The target is a RelE/ParE family toxin from a type II toxin-antitoxin system of Burkholderiales.

Target sequence: MQIRFRPQARQEVLDAADWYRQRMPGLDREFLLAVDAAVKAAAARPLTFPVIEESMRRVLVKRFPYSIVFDVLGQDLIVLAVFHRRRQPISWRLRK

Starting binder sequence: SKDEEFEKRLKELENLFNSFGDDEEKPDFYLDLIDISVGTVKEYIEYKGKTKESEKLLKKIEKVGEKLEKDPSLKKEFLDLYKEIQKV

Predicted starting complex, target first:
Amino acid sequence: MQIRFRPQARQEVLDAADWYRQRMPGLDREFLLAVDAAVKAAAARPLTFPVIEESMRRVLVKRFPYSIVFDVLGQDLIVLAVFHRRRQPISWRLRK
Amino acid sequence: SKDEEFEKRLKELENLFNSFGDDEEKPDFYLDLIDISVGTVKEYIEYKGKTKESEKLLKKIEKVGEKLEKDPSLKKEFLDLYKEIQKV
Repeated sequence: MQIRFRPQARQEVLDAADWYRQRMPGLDREFLLAVDAAVKAAAARPLTFPVIEESMRRVLVKRFPYSIVFDVLGQDLIVLAVFHRRRQPISWRLRK
Repeated sequence: SKDEEFEKRLKELENLFNSFGDDEEKPDFYLDLIDISVGTVKEYIEYKGKTKESEKLLKKIEKVGEKLEKDPSLKKEFLDLYKEIQKV
């Protein structure tokens, strides 16, 4: 299964990593590794993750207070959003 | 290693806690580092192998971490619990 990031989700990852790097160099690398592990886990067993809206599902980023919203389209795992648990959007439909 | 990451996180916590007084408004990074530290403990326990004692300590530190976001008097207790994980 191929992993693809929507542009907004990719930017959310980069922005979060940069925010951590500015405050504690090295924590950005830990964050990026945790994101990579989360999307790989979702790609391996996508249907084991809870549905949050329509066909969209959520995987937690280990250690970090971030979640990843994804959907499965054919053989692609589409990462729709990467968001902080204290800043959760109201709806995910516009991310598709 | 997981041992090195665990010890590094403790030092980061101590530095952060010393940087802010109990009466100061806590920045978002303070809240994030508490969350990340609890997650580090969880991963460390999974790495070492869960025991009844380590699971009990994890529940304690999770509860204290939630309260610590609003009650900075719990900083010492949080650090003590974090250090207790090294002993299991």

The target's site combines the helical residues W19, Y20, R23 and L27, the strand residue H84, and the loop residues M24, K62 to P65 and R85 to R87, so it offers both nonpolar surface and positive charge. The starting binder, an 88-residue helical protein, met it through helices 1 and 2. All substitutions below were made in the binder. Every structure and outcome here is a computational prediction, presumably a sensible estimate, and none was measured.

## Candidate 1

F29H+L31F+L33F+E43S ranked far worse than the starting design. All four positions lay on helix 2: F29 had rested against the target's W19, Y20, R23, M24 and L27, L31 against its R86 and L33 against its M24, while E43 had formed a salt bridge with its R63. No reliable binding pose emerged. A smaller, more polar histidine may have suited the nonpolar patch poorly, but the blame could not be divided.

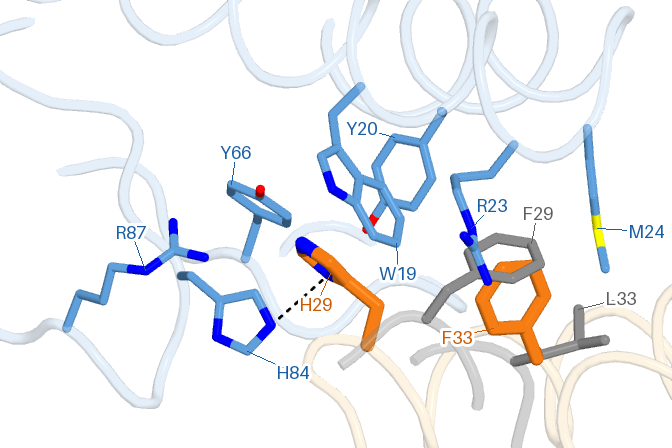
F29H and L33F near the target's W19, Y20, R23 and M24, with old side chains in gray, new ones in orange and target residues in blue. The close-ups each come from a single predicted structure, whose polar contacts are dashed; only those that persist from model to model count as bonds in the text.

## Candidate 2

L68Y also ranked far worse than the start. The binder's L68, on helix 3, had made no lasting contact with the target, yet the tyrosine variant could not be placed with confidence. The larger, more polar ring may have disturbed the binder's own helical packing.

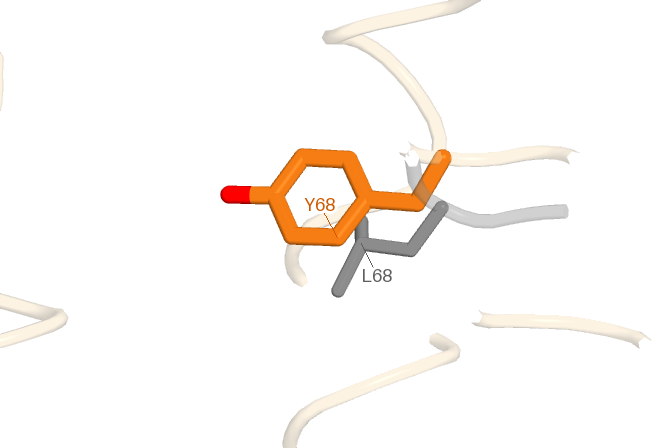
L68Y, with no target residue near enough to draw.

## Candidate 3

With E5R+R9M+I36V+E43D, the ranking was much worse than the start. On helix 1, the binder's E5 and R9 had formed salt bridges with the target's R63 and E30, respectively. Both disappeared, although M9 settled against the target's M24 and E30. On helix 2, the shorter V36 kept the target's F64 but lost its Y20, and D43 touched its R63 without the former salt bridge. New contacts elsewhere, with the target's M24 and R86, apparently did not compensate.

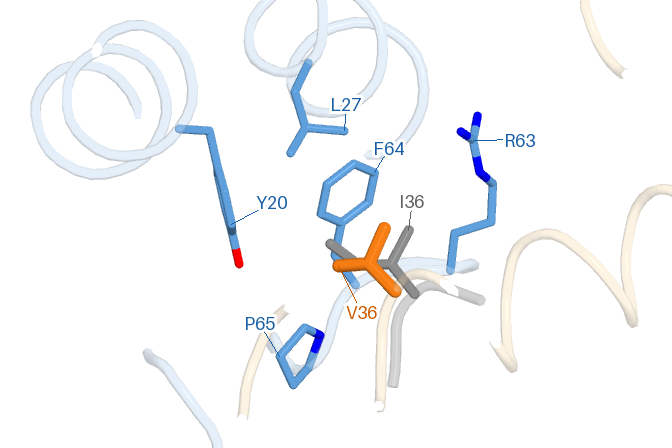
I36V beside the target's Y20, L27, R63, F64 and P65.

## Candidate 4

S73K ranked worse than the start. Neither serine nor lysine at this helix 4 position touched the target consistently, so the contacts offered no explanation.

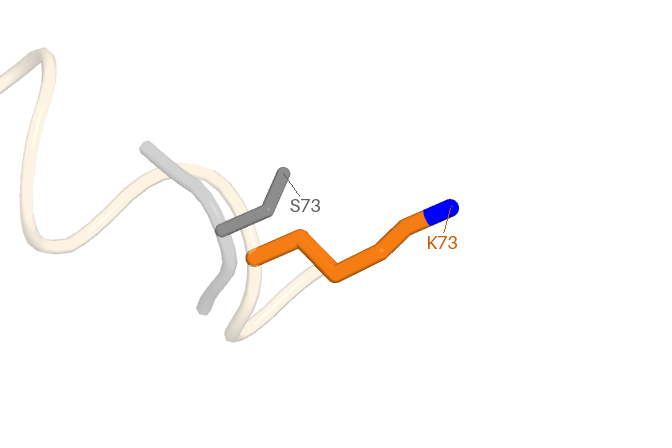
S73K, with no target residue within drawing range.

## Candidate 5

E5K+L31F+G39S+E69D ranked far worse than the start, and its pose was uncertain. The binder's E5 had paired with the target's R63, and L31 had leaned on its R86; G39 had only grazed the target's R63, and E69 its R85 and R86. Lysine at position 5 would be expected to repel the arginine that glutamate had attracted, though its effect was not isolated.

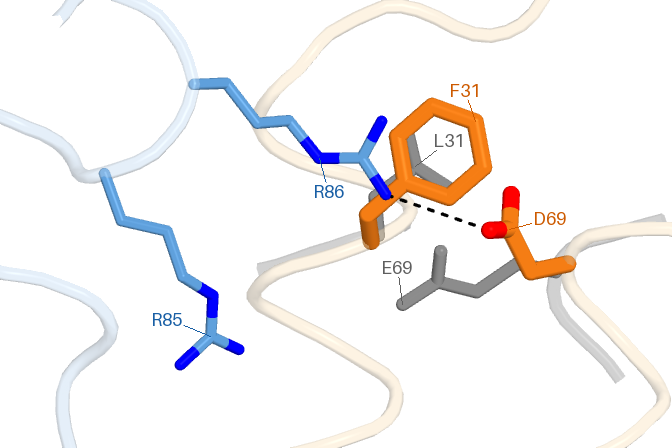
L31F and E69D near the target's R85 and R86.

## Candidate 6

On its own, R9F ranked worse than the start. The binder's arginine had formed a salt bridge with the target's E30 while sitting near the like charge of its R63. Phenylalanine removed both interactions and lay against the target's M24, L27 and E30. The target's M24 also gained the binder's L16 as a partner and lost its F29. In this setting, the new nonpolar contacts seemingly did not repay what was lost.

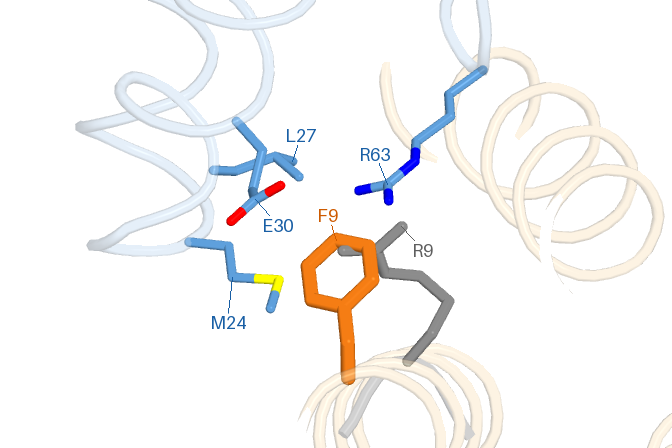
R9F near the target's M24, L27, E30 and R63, with the old binder laid onto the new pose.

## Candidate 7

The ranking was far worse with E12S than with the starting design. Both side chains at this helix 1 position touched the target's M24, so no lost contact explained the drop. Glutamate's greater length, negative charge or stronger preference for helices might have mattered.

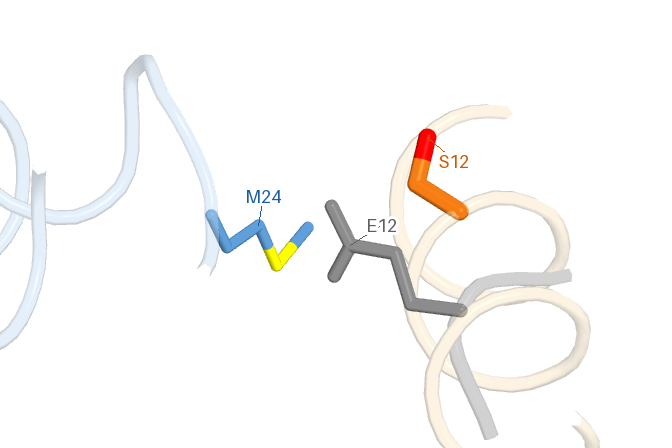
E12S beside the target's M24.

## Candidate 8

R9F+K26I+L81I+I85V ranked better than the start and became the best design so far. The binder's F9 gave up the salt bridge to the target's E30 and, along with L16, lay against the target's M24, which F29 no longer touched. The binder's I36 additionally reached the target's L27 and R63, while E43 lost its salt bridge to that arginine.

Binder positions 26, in a loop, and 81 and 85, on helix 4, had no steady hold on the target before or after. Since R9F alone had ranked worse, at least one of these companions evidently mattered, perhaps by adjusting how the helices sat together. All four substitutions were carried forward.

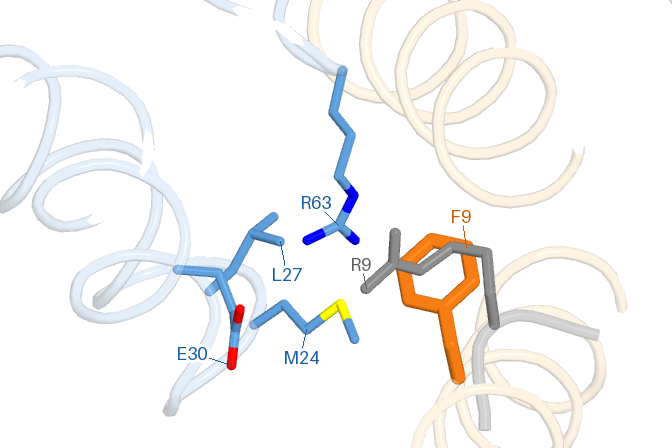
R9F with the target's M24, L27, E30 and R63.

## Candidate 9

E7K ranked far worse than candidate 8. This helix 1 position stayed clear of the target, but the interface shifted. The target's R63 lost its contact with the binder's I36 and its hydrogen bond with T40, while the binder's E43 and E69 gained salt bridges to the target's R63 and R85, respectively. Reversing the charge may have been unfavorable for such a basic site, and the added salt bridges did not rescue the design.

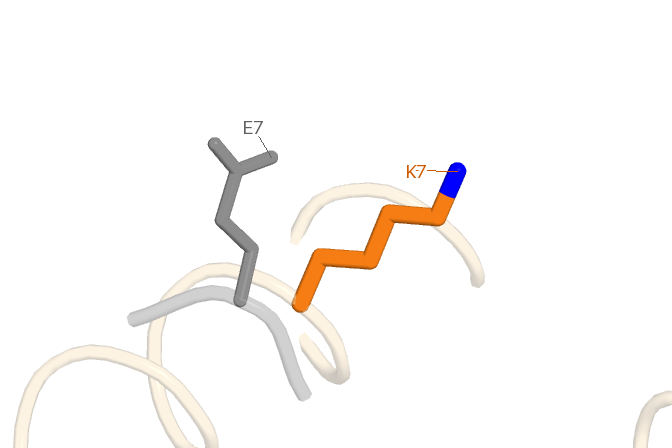
E7K, with no target residue close enough to show.

## Candidate 10

L68Y, now made in candidate 8, ranked far worse than that design. As before, the leucine had no persistent target contact and the tyrosine variant yielded no trustworthy pose. The repeat supported the inference that this position mattered to the binder's own structure.

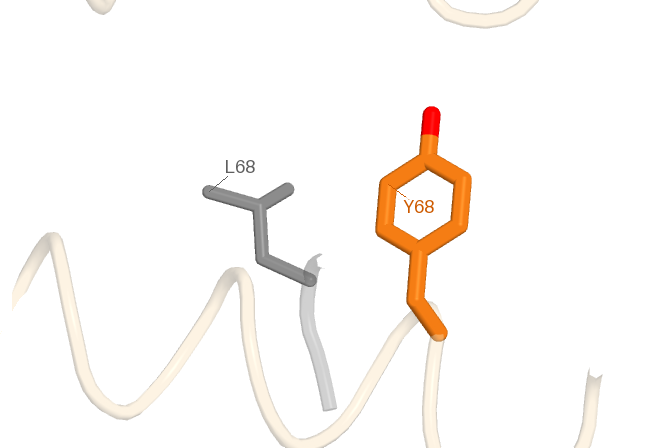
L68Y laid onto the earlier design's pose, with no target residue near enough to draw.

## Candidate 11

Introducing E12S into candidate 8 gave a much worse ranking. Serine again kept the contact with the target's M24. The contacts still left the drop unexplained, but the preference for glutamate had now held in two backgrounds.

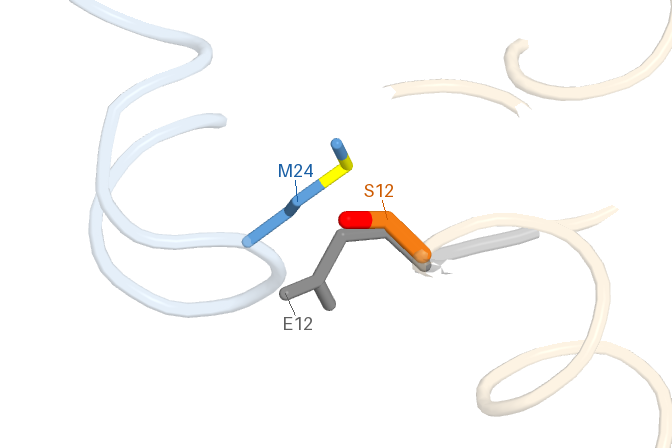
E12S next to the target's M24.

## Candidate 12

F9N+F20Y+P27D+S37M ranked far worse than candidate 8. The binder's F9 had covered the target's M24, whereas the small, polar asparagine merely brushed its R63. Binder positions 20 (helix 1), 27 (loop) and 37 (helix 2) made no consistent target contact in either form. Losing the methionine contact was a plausible cost, though changes within the binder could also have contributed.

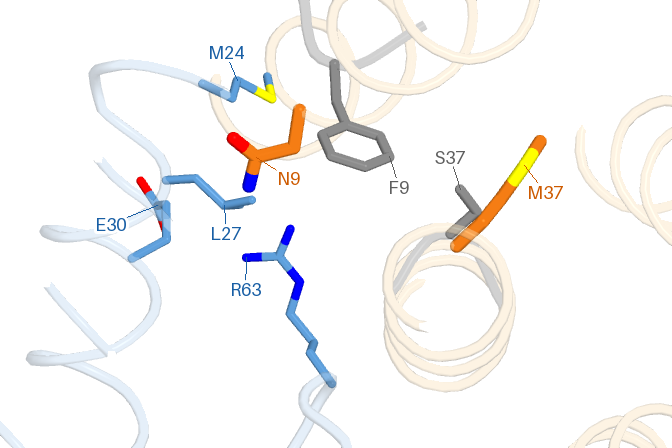
F9N and S37M near the target's M24, L27, E30 and R63.

## Candidate 13

By itself, P27D ranked better than candidate 8 and was carried forward in the best design so far. Neither proline nor aspartate engaged the target directly, but the binder's E43 gained a contact with the target's K62. Aspartate just ahead of helix 2 may have stabilized the start of that helix or added favorable negative charge. The result suggested that the other substitutions in candidate 12 had masked a useful one.

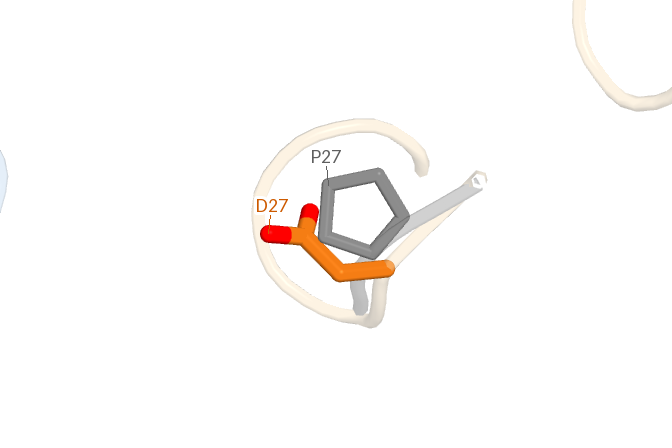
P27D, with no target residue in drawing range.

## Candidate 14

D32E ranked far worse than candidate 13. On helix 2, the binder's aspartate had hydrogen-bonded to the target's Y20 and H84, touched its P65 and formed a salt bridge with its R86. Glutamate kept the hydrogen bonds and reached the target's W19, but lost that salt bridge and the close packing against H84.

Neighboring contacts changed too. The binder's D28 left the target's W19, and F29 exchanged the target's Y20 and L27 for its M24. The binder's E69 picked up the target's R86, while E5 approached the like charge of its E30. One extra methylene group apparently upset a closely fitted arrangement, even with the charge conserved.

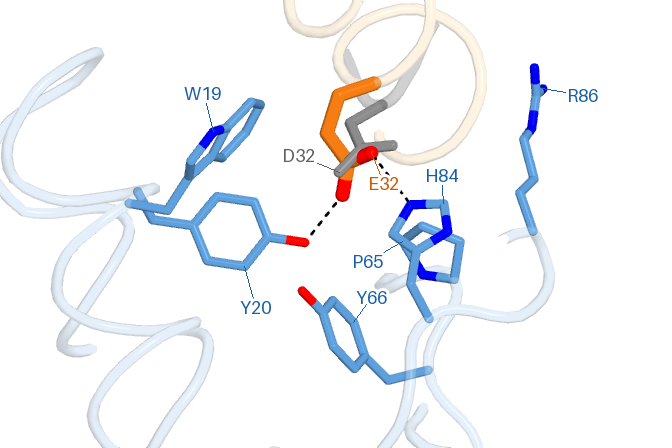
D32E among the target's W19, Y20, P65, H84 and R86.

## Candidate 15

F9M+L16A+I36L+E43T ranked much worse than candidate 13, with no dependable pose. The binder's F9 and L16 had both touched the target's M24, I36 had nestled among its Y20, L27, R63 and F64, and E43 had lain against its K62 and R63. Shrinking position 16, reshaping 36 and removing the acid at 43 could each have spoiled the fit.

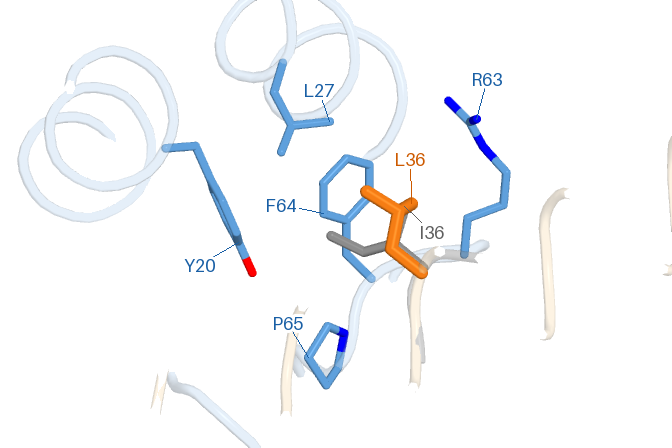
I36L beside the target's Y20, L27, R63 and F64.

## Candidate 16

For E12Q+F29L+D32E+D35G, the ranking was far worse than for candidate 13, and the complex could not be modelled confidently. The set included D32E, already unfavorable alone, and altered the binder's E12 beside the target's M24 and its F29 on the patch around the target's W19. The binder's D35 had touched the target's P65 and formed salt bridges with its R85 and R86. Glycine could supply neither that side chain nor much helical stability.

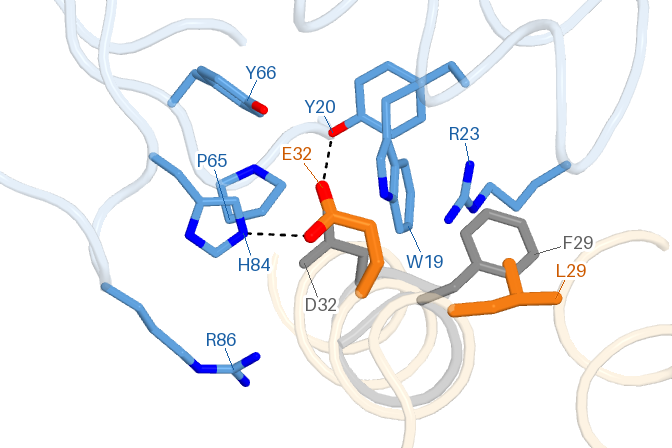
D32E and F29L near the target's W19, Y20, R23, H84 and R86.

## Candidate 17

E12W+D28E+D32I+T40Q ranked far worse than candidate 13. The binder's E12 had touched the target's M24, D28 had met its W19 and paired with its R87, and T40 had hydrogen-bonded to its R63. No convincing pose remained. Isoleucine could not reproduce the hydrogen bonds or salt bridge of the binder's D32, a likely cost, though the three larger replacements may also have fitted badly.

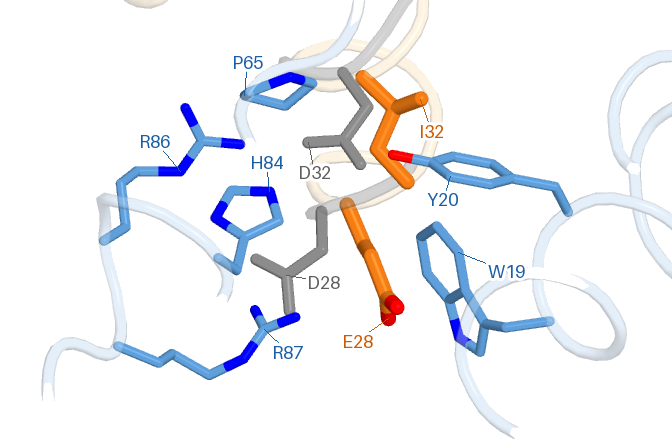
D32I and D28E near the target's W19, Y20, H84, R86 and R87, with the variant laid onto the earlier design's pose.

## Candidate 18

Against candidate 13, K8Y+F9R+L16G+F29L ranked much worse. Binder position 8 stayed off the target. R9 left the target's M24, recovering the salt bridge to its E30 and the like-charge encounter with its R63, and G16 scarcely reached the methionine. L29 kept the target's W19 and R23 but lost its Y20 and L27.

Elsewhere, the binder's L33 gained the target's M24, while I36 lost the target's Y20 and E43 its K62. Thinner nonpolar coverage overall probably outweighed the restored salt bridge.

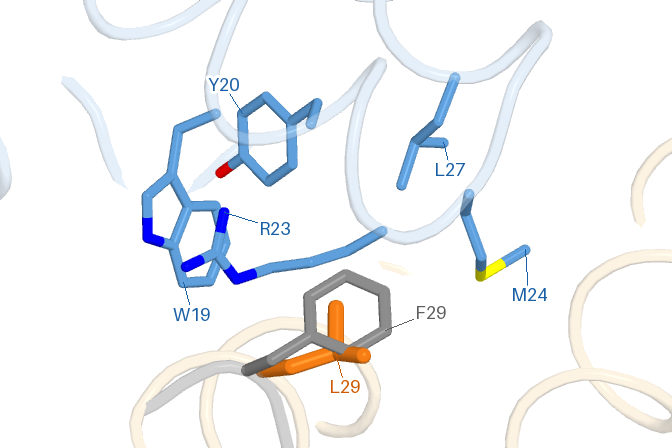
F29L against the target's W19, Y20, R23, M24 and L27.

## Candidate 19

E12F+L31D+D32L+T40H ranked far worse than candidate 13 and gave no reliable pose. The binder's E12 had contacted the target's M24, L31 its R86 and T40 its R63. Leucine at position 32 could not hydrogen-bond to the target's Y20 and H84. An acid at neighboring position 31 did not rescue the set, although no single substitution could be blamed.

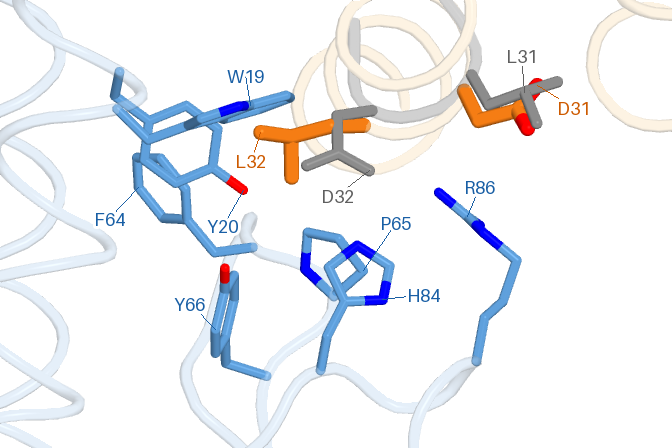
D32L and L31D near the target's Y20, P65, H84 and R86, with the variant laid onto the earlier design's pose.

## The final design

Candidate 13 was the best overall. It carried R9F+K26I+P27D+L81I+I85V, ranked far better than the start and had a confidently predicted interface.

Final binder sequence: SKDEEFEKFLKELENLFNSFGDDEEIDDFYLDLIDISVGTVKEYIEYKGKTKESEKLLKKIEKVGEKLEKDPSLKKEFLDIYKEVQKV

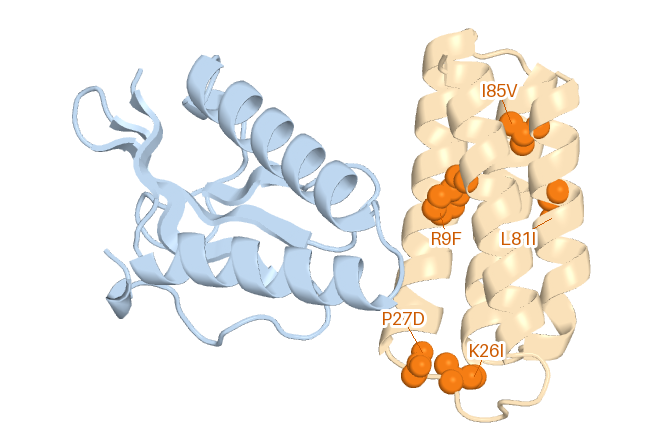
The whole final complex, with the target in pale blue, the binder in pale orange and side chains that differ from the start as orange spheres.

## What the target wants

The predictions favored a binder whose helix 2 combined nonpolar packing with well-placed acids. Aromatic F29 covered the target's W19, Y20, R23 and L27, and branched I36 fitted among its Y20, L27, R63 and F64. The short acid D32 linked the target's Y20, H84 and R86, flanked by D28 pairing with the target's R87 and D35 with its R85 and R86. The binder's L31 leaned on the target's R86, T40 hydrogen-bonded to its R63, and E43 met its K62 and R63. Of these binder positions, only 32 was tested alone.

On helix 1, the predictions favored F9, E12 and L16 around the target's M24, with phenylalanine preferred only alongside K26I+L81I+I85V. Away from the interface, they favored aspartate at binder position 27. They disfavored lengthening D32, shortening E12 to serine, placing tyrosine at 68 and introducing lysine at 7 or 73, as well as combinations that stripped the acids from helix 2 or shrank the nonpolar side chains facing the target.